The binder covers a patch of helices and loops on the potassium binding protein Kbp, where exposed phenylalanines, a proline and several small residues lie among charged and polar side chains.

Target sequence: MGLFDFVKDAGESVLDFLTPGRAHADDLKKHIENVGLGNPNVQISVEGDRKVVVSGQVASQEEKEKILLALGNIKGIEQVDDQITVGGGGSGSGGSGGGTPEPQPRFVTVKSGDTLGGIARAVYGDAGQFQKIFKANQPMLKSPDRIYPGQVLRIPD

Starting minibinder, 79 residues: DLNLSEEELEELAKEAAEQFMKIYEARKGEGSFDDVIDATMAEFNADFKKKYGKDILNKLYEMPHPRYNPYYAALRAAQ

Backbone model:
């Protein structure tokens, strides 16, 4: 669970900011379905103009992360509040998330001039591993060369 | 380690894409598309590193234009 920051002016043009705020939740849900990440056990709401709250249950950490990024990489969204429970859990306990140092970031924000090869070089020391990043961001990322500044990507181990 | 001009790197990238596709076509049908592509990438990367070194391989994959990325050429051909 946690709060994630995103770049407001970058991302997919999904929301019509001239429409009343209540319609945005439906547009976000439709976007998730259109991308291929639809899940009837996931609820989406909007707080204010630029924060999305996501709750419910998903089967895996990977599915959760992909949903969060698909929502956060929407133009106009600055924050995504992750309240999703991973697993079928009756306990409802949030997973452990902290305390273990990781050798690489789990998420990267794309900078101007970046390519997946350059990001892979920076993270793995090997630009040839860009395909891992591409696969970890499907189905949201349709081809390895379609990234843009401000986009947040998953970085697999 | 070779010090290639941008034009020389572009010509090398064209040859690399041809070699990548040759390896891919020889492996096509050995398994799923993902398995074949992974094996092709591993073989191509190893052969390329042996011939030109890691630095040139990194430059190949860092190139911004998709026409020069051999992996992307194979993805398009498989569609």
């Amino acid at each position: 669970m946690g709060l994630f920051d995103f770049v407001k002016d970058a991302g997919e043009s999904v929301l019509d900011f001239l429409t009343p705020g209540r319609a945005h939740a439906d547009d976000l849900k439709k976007h998730i379905e259109n991308v291929g990440l639809g899940n009837p056990n996931v609820q989406i709401s909007v707080e204010g103009d630029r924060k999305v709250v996501v709750s419910g249950q998903v089967a895996s950490q990977e599915e959760k992360e992909k949903i969060l990024l698909a929502l956060g990489n929407i133009k106009g969204i600055e924050q995504v509040d992750d309240q999703i429970t991973v697993g079928g859990g009756g306990s409802g306990s949030g997973g452990s998330g902290g305390g273990t140092p990781e050798p690489q970031p789990r998420f990267v924000t794309v900078k101007s001039g970046d390519t997946l090869g350059g990001i892979a070089r920076a993270v793995y020391g090997d630009a040839g591993q860009f395909q891992k990043i591409f696969k970890a961001n499907q189905p949201m990322l349709k081809s390895p060369d379609r990234i843009y500044p401000g986009q947040v990507l998953r970085i697999p181990d | 380690d070779l010090n290639l001009s941008e034009e020389e790197l572009e010509e090398l990238a064209k040859e690399a894409a041809e070699q990548f596709m040759k390896i891919y076509e020889a492996r096509k049908g050995e398994g799923s598309f993902d398995d074949v592509i992974d094996a092709t990438m591993a073989e191509f990367n190893a052969d390329f590193k042996k011939k030109y070194g890691k630095d040139i391989l990194n430059k190949l994959y860092e190139m911004p234009h998709p026409r020069y990325n051999p992996y992307y050429a194979a993805l398009r051909a498989a569609q």

At the start, binder Met41, Tyr61, Asn69 and Tyr71 gather around target Phe130, while binder Asp38 and Glu62 form salt bridges with target Lys135 and Arg121, respectively. Every structure and outcome here comes from a model's prediction of the interface, with nothing measured in a lab. Each mutant is made from the current lead, the best design so far. Edits are always in the binder, and target residues are marked as such.

## Position 72

Problem: Tyr72, in helix 4, rests against target Ser143 and Pro144. What does Tyr72→Val do?

Solution: The mutant ranks better and becomes the current lead. Val72 touches target Pro144 and Asp145, and binder Arg76 gains a salt bridge to that aspartate. The smaller side chain may let helix 4 settle closer to this target loop.

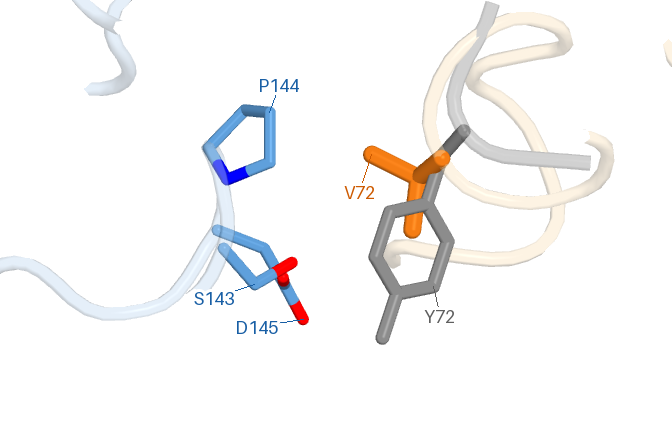
Tyr72→Val, with the old side chain in gray, the new one in orange, and target Ser143, Pro144 and Asp145 in blue. In every panel, a dashed line is a polar contact in that particular model; some don't hold up in repeat predictions, and the text doesn't count them.

## Position 66

Problem: Pro66, in a binder loop, lies against target Asp145. How does Pro66→Lys fare?

Solution: It is predicted to bind more weakly and is dropped. Despite its complementary charge, Lys66 finds no lasting partner. Proline's rigid ring probably supplies packing and a loop shape that flexible lysine cannot.

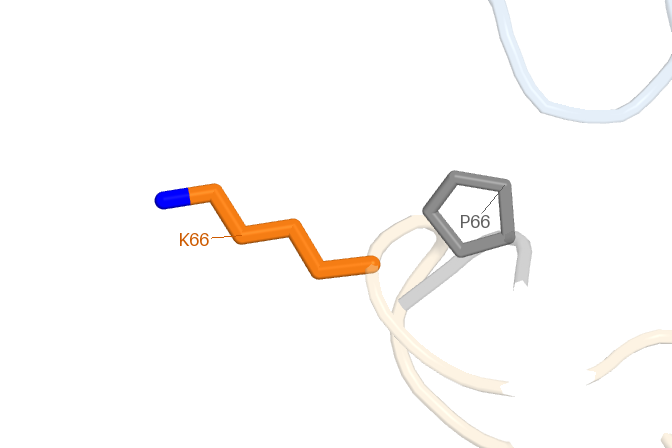
Pro66→Lys, with the two binders overlaid and no target residue near enough to draw.

## Position 62

Problem: Glu62, in helix 3, contacts target Ala127, pairs with target Arg121 and makes a backbone hydrogen bond to target Thr115. What follows from Glu62→Arg?

Solution: This mutant is far less likely to bind, by the model, which cannot place it reliably. The likely cause is that a salt bridge gives way to repulsion between two arginines.

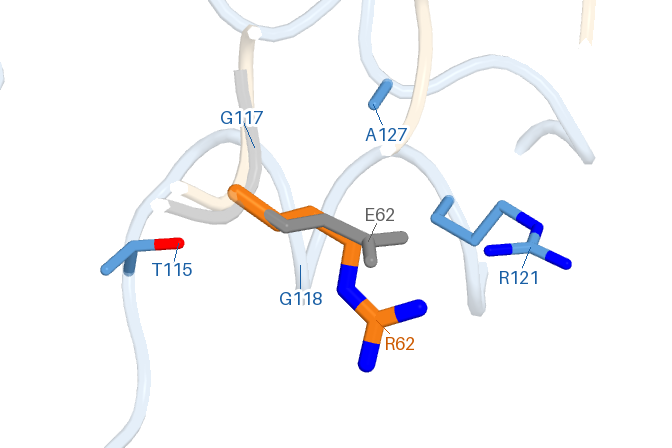
Glu62→Arg, overlaid beside target Thr115, Arg121 and Ala127.

## Positions 49, 69 and 72

Problem: Lys49 in helix 2 has no stable contact, loop residue Asn69 grazes target Phe130, and Val72 sits on target Pro144 and Asp145. What happens with Lys49→Glu, Asn69→Asp and Val72→Asp together?

Solution: The combination ranks far worse and yields no trustworthy complex. Carboxylates beside an aromatic ring and another aspartate are plausibly unfavorable, but this mutant cannot separate the edits.

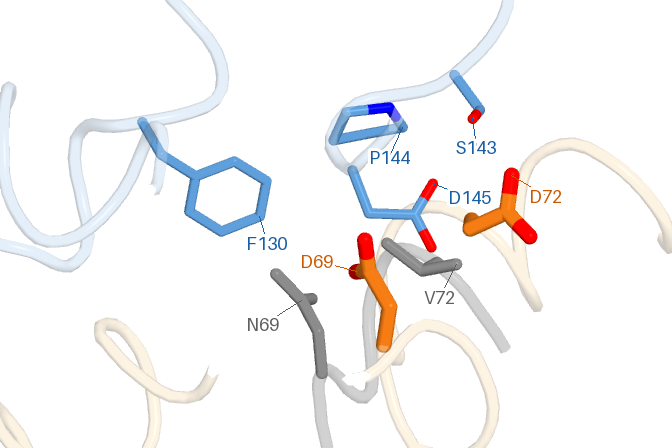
Val72→Asp and Asn69→Asp with target Phe130, Ser143, Pro144 and Asp145.

## Position 76

Problem: Arg76, in helix 4, forms a salt bridge with target Asp145. What is the effect of Arg76→Lys?

Solution: Predicted binding is about the same, so the current lead keeps arginine. Lys76 makes the same bridge, and binder Leu75 comes against target Pro144. Either positive side chain seems to suit the aspartate.

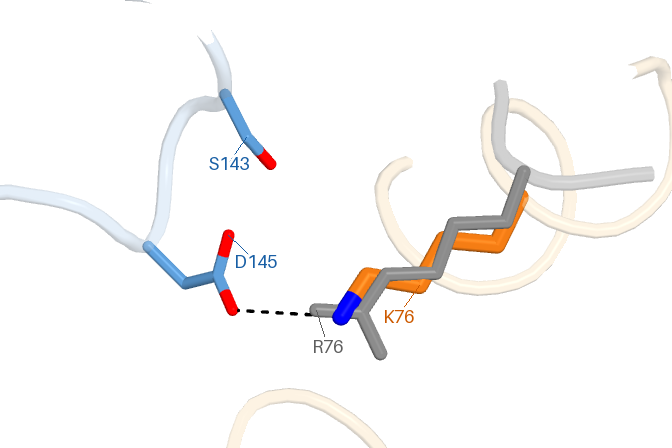
Arg76→Lys beside target Ser143 and Asp145.

## Position 49

Problem: Lys49, in helix 2, has no lasting contact with the target. How does Lys49→Pro compare?

Solution: It is predicted to bind far more tightly and becomes the current lead. Pro49 also stays off the target, although binder Lys54 gains a salt bridge with target Asp126. Proline often bends or ends a helix and may reposition its neighbors here, but the contacts alone hardly explain so large a gain.

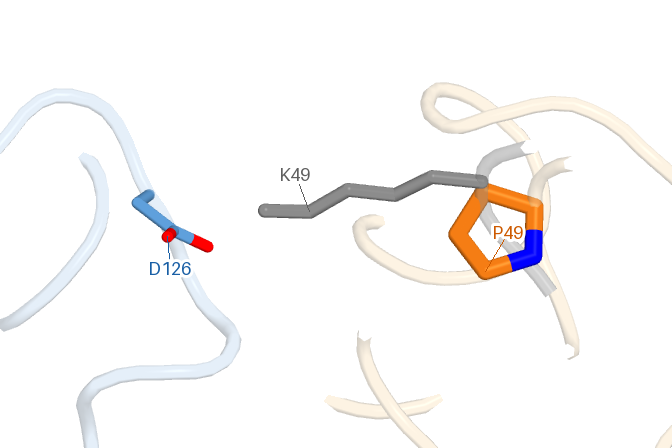
Lys49→Pro, shown with target Asp126.

## Position 64

Problem: Pro64, in the loop after helix 3, only brushes target Thr115. What comes of Pro64→Gln?

Solution: The mutant underperforms badly in silico. Gln64 presses more fully against target Thr115, but binder Asn45 loses its hydrogen bond to the backbone of target Gly128. Proline may hold the loop in a shape that seats the rest of the binder.

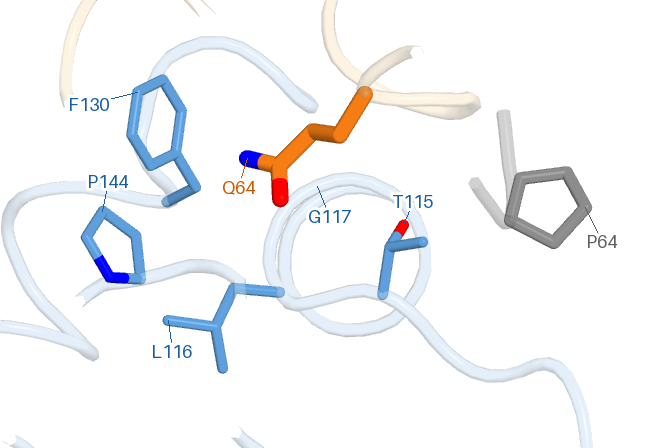
Pro64→Gln, overlaid near target Thr115, Leu116 and Gly117.

## Position 75

Problem: Leu75, in helix 4, makes no consistent contact in the current lead. What does Leu75→Tyr do?

Solution: The ranking hardly moves, and leucine stays. Tyr75 reaches target Phe134 and Pro144, while binder Asp38 and Val72 add packing against target Lys135 and Asp145, respectively. Extra contact evidently need not improve the prediction.

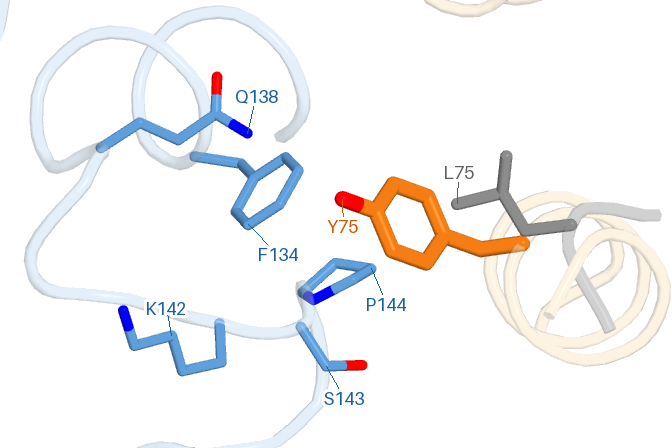
Leu75→Tyr among target Phe134, Gln138 and Pro144.

## Positions 58, 65 and 75

Problem: Asn58, in helix 3, touches target Arg121 and Ala127 and hydrogen bonds to the latter's backbone. Loop residue His65 and Leu75 have no steady partners. How do Asn58→Ala, His65→Gly and Leu75→Tyr fare together?

Solution: This mutant outperforms the current lead in silico, and all three edits carry forward. Tyr75 lies against target Phe134, Ser143 and Pro144 and hydrogen bonds to target Gln138. Ala58 grazes target Ala127, and Gly65 grazes target Asp145, which gains packing from binder Val72 and loses it from Pro66. The binder's Asn45 hydrogen bond and Lys54 salt bridge also disappear. Since tyrosine alone makes little difference, one or both smaller residues probably contribute, perhaps by letting the binder shift.

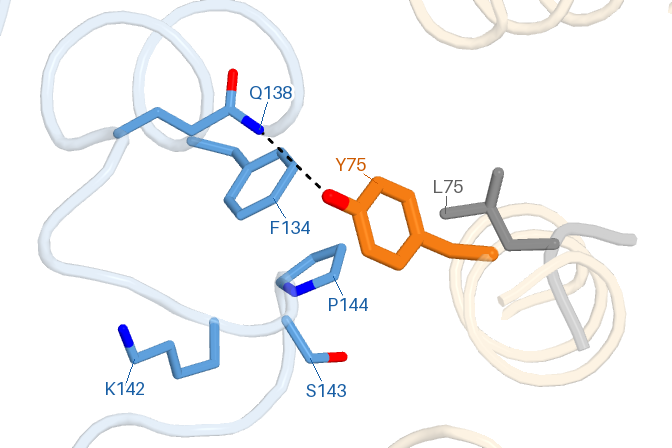
Leu75→Tyr in the triple mutant, with target Phe134, Gln138, Ser143 and Pro144.

## Positions 71, 75 and 76

Problem: In helix 4, Tyr71 touches target Phe130, Gln131 and Pro144, and Tyr75 spans target Phe134, Gln138, Ser143 and Pro144. Arg76 pairs with target Asp145, near target Arg146. What results from Tyr71→Ala, Tyr75→Trp and Arg76→Glu?

Solution: The edits are predicted to impair binding severely, and no reliable pose emerges. A lost aromatic ring, a bulkier ring and a reversed charge could each contribute.

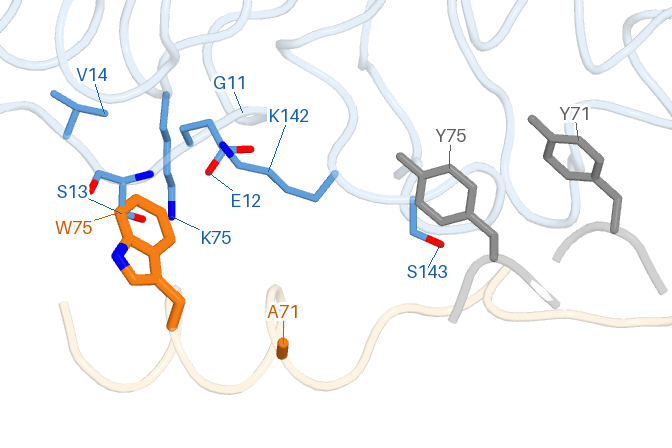
Tyr75→Trp and Tyr71→Ala, overlaid with target Gly11 to Val14, Lys142 and Ser143.

## Glutamate at 76

Problem: Arg76 bridges to target Asp145 but also lies near the like charge of target Arg146. What does Arg76→Glu do alone?

Solution: It ranks far worse, with the binder's placement uncertain. Repulsion from the target's aspartate seems to outweigh any attraction to its arginine. This edit could account for the previous result, leaving the effects of the other two unknown.

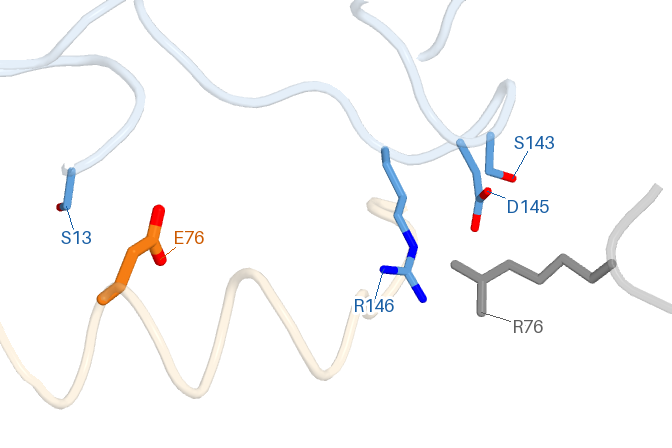
Arg76→Glu, overlaid near target Ser143, Asp145 and Arg146.

## Position 69

Problem: Asn69, in the loop before helix 4, leans on target Phe130. How does Asn69→Asp compare?

Solution: By the model, binding becomes far less likely, and no dependable complex forms. The two side chains are nearly the same size, so the probable cost is burying a charge against phenylalanine, or losing the amide's hydrogen bond donor.

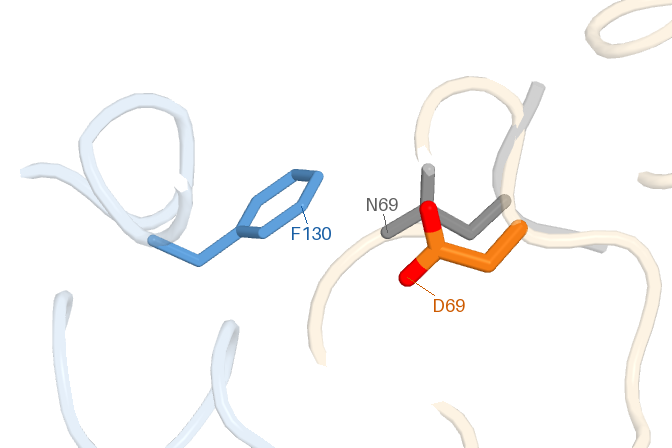
Asn69→Asp next to target Phe130.

## Positions 38, 61 and 75

Problem: Asp38, in helix 2, bonds with target Gln131 and Lys135. Tyr61, in helix 3, covers target Ala127, Gly128 and Phe130, and Tyr75 hydrogen bonds to target Gln138 amid its packing contacts. What follows from Asp38→Glu, Tyr61→Glu and Tyr75→Phe?

Solution: The mutant is predicted to bind much more weakly and has no settled pose. Placing a charge on a nonpolar patch is a plausible cause, though the longer acid and the missing hydroxyl may also matter.

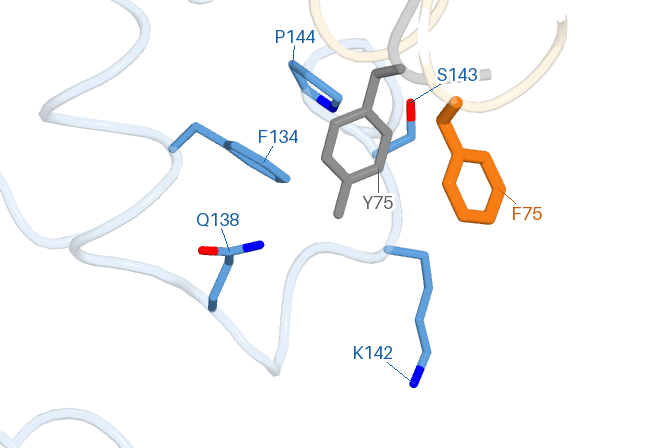
Tyr75→Phe, overlaid among target Phe134, Gln138 and Pro144.

## Glutamine at 76

Problem: Arg76 still pairs with target Asp145, close to target Arg146. What happens with Arg76→Gln?

Solution: The two designs rank about level, and arginine stays. Gln76 hydrogen bonds to target Asp145. Taken with lysine and glutamate, this suggests that a hydrogen bond donor suffices here, whether positive or neutral.

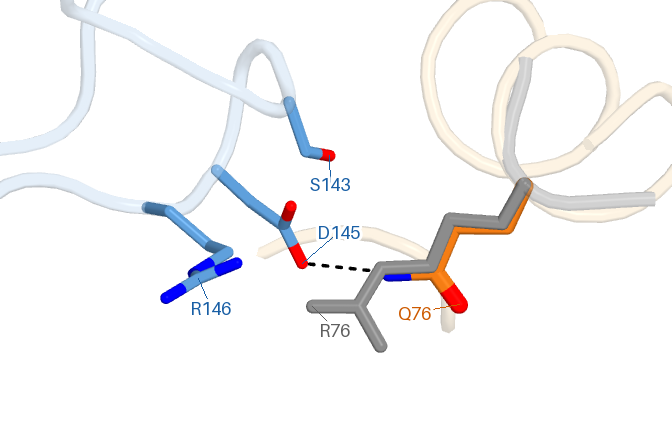
Arg76→Gln with target Ser143, Asp145 and Arg146.

## Position 61

Problem: Tyr61 lies across target Ala127, Gly128 and Phe130. What is the effect of Tyr61→Phe?

Solution: Predicted binding is essentially unchanged, and the edit is not kept. Phe61 covers the same residues, and binder Tyr71 gains a hydrogen bond to target Gln131. The ring appears to do the work at position 61, with little need for the hydroxyl.

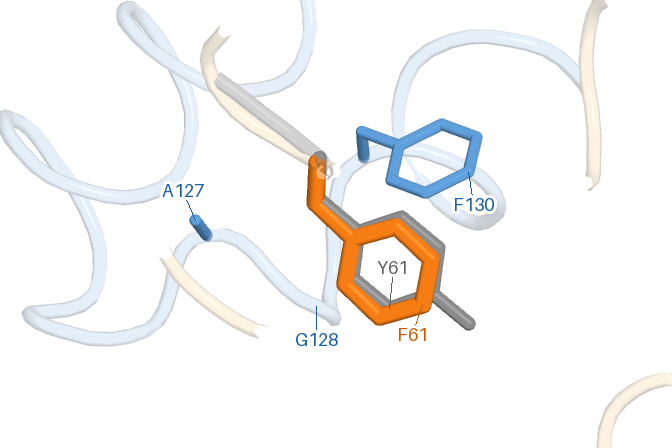
Tyr61→Phe beside target Ala127, Gly128 and Phe130.

## Position 38

Problem: Asp38 has a hydrogen bond to target Gln131 and a salt bridge to target Lys135. How does Asp38→Gln fare?

Solution: It underperforms by a wide margin in silico. Gln38 only skims target Gln131 and the salt bridge is gone, although binder Tyr71 gains contact with target Phe134. The negative charge probably anchors this edge, though the added length may also hurt.

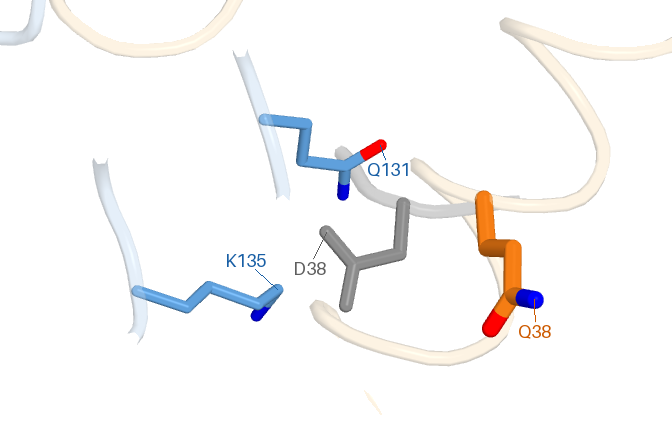
Asp38→Gln with target Gln131 and Lys135.

## Positions 62, 75 and 76

Problem: Glu62 and Arg76 pair with target Arg121 and Asp145, respectively, and Tyr75 sits by target Phe134, Gln138 and Pro144. What do Glu62→Gln, Tyr75→Thr and Arg76→Thr do together?

Solution: They rank far worse, and the model finds no convincing placement. Both salt bridges and a large ring are removed at once. Because position 76 tolerates neutral glutamine, suspicion may fall elsewhere, but threonine could be too short to reach the aspartate.

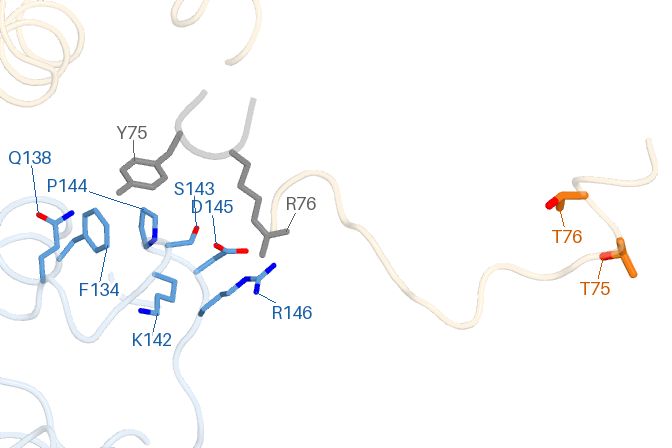
Tyr75→Thr and Arg76→Thr, overlaid near target Phe134, Gln138, Pro144 and Asp145.

## Positions 62, 72 and 76

Problem: Glu62 pairs with target Arg121, Val72 rests on target Pro144 and Asp145, and Arg76 bridges to that aspartate. What comes of Glu62→Phe, Val72→Asp and Arg76→Ala?

Solution: Far weaker binding is predicted, with no credible pose. Losing both charge pairs while setting an acid beside target Asp145 is a likely explanation, though no single edit can be blamed.

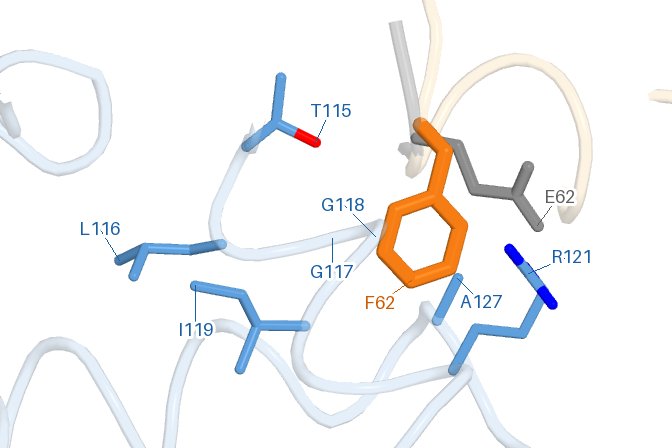
Glu62→Phe, overlaid beside target Thr115, Gly118, Arg121 and Ala127.

## The best design

The best design carries Lys49→Pro, Asn58→Ala, His65→Gly, Tyr72→Val and Leu75→Tyr. It ranks far better than the start, and its interface is predicted with confidence.

Final sequence: DLNLSEEELEELAKEAAEQFMKIYEARKGEGSFDDVIDATMAEFNADFPKKYGKDILAKLYEMPGPRYNPYVAAYRAAQ

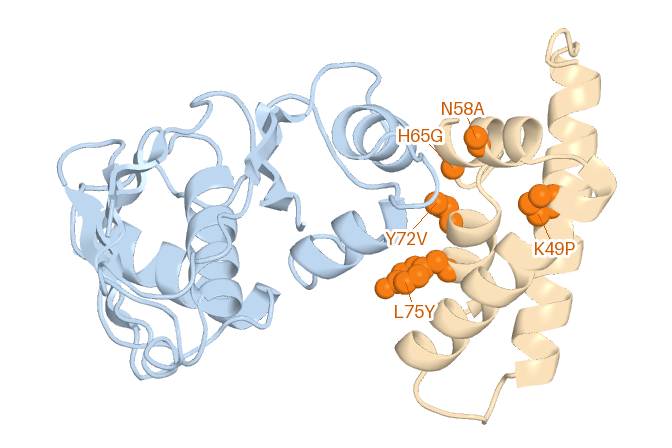
The whole final complex, with the target in pale blue, the binder in pale orange and the side chains that differ from the start as orange spheres.

## What does this target want from a binder?

The predictions favor an uncharged center around target Phe130, built from binder Met41, Tyr71, a neutral Asn69 and either tyrosine or phenylalanine at 61. They favor acids on its flanks, with binder Asp38 facing target Lys135 and binder Glu62 facing target Arg121. Along the target loop around Pro144, they prefer a compact valine at binder position 72 and a positive or neutral hydrogen bond donor at 76. Binder Tyr75 extends the interface to target Phe134 and Gln138, though it accompanies a gain only alongside binder Ala58 and Gly65.

The predictions also favor prolines at binder positions 49, 64 and 66, probably for the shape they impose. The edits to avoid are an acid at 69 or 76, a positive charge at 62 and a neutral glutamine in place of Asp38.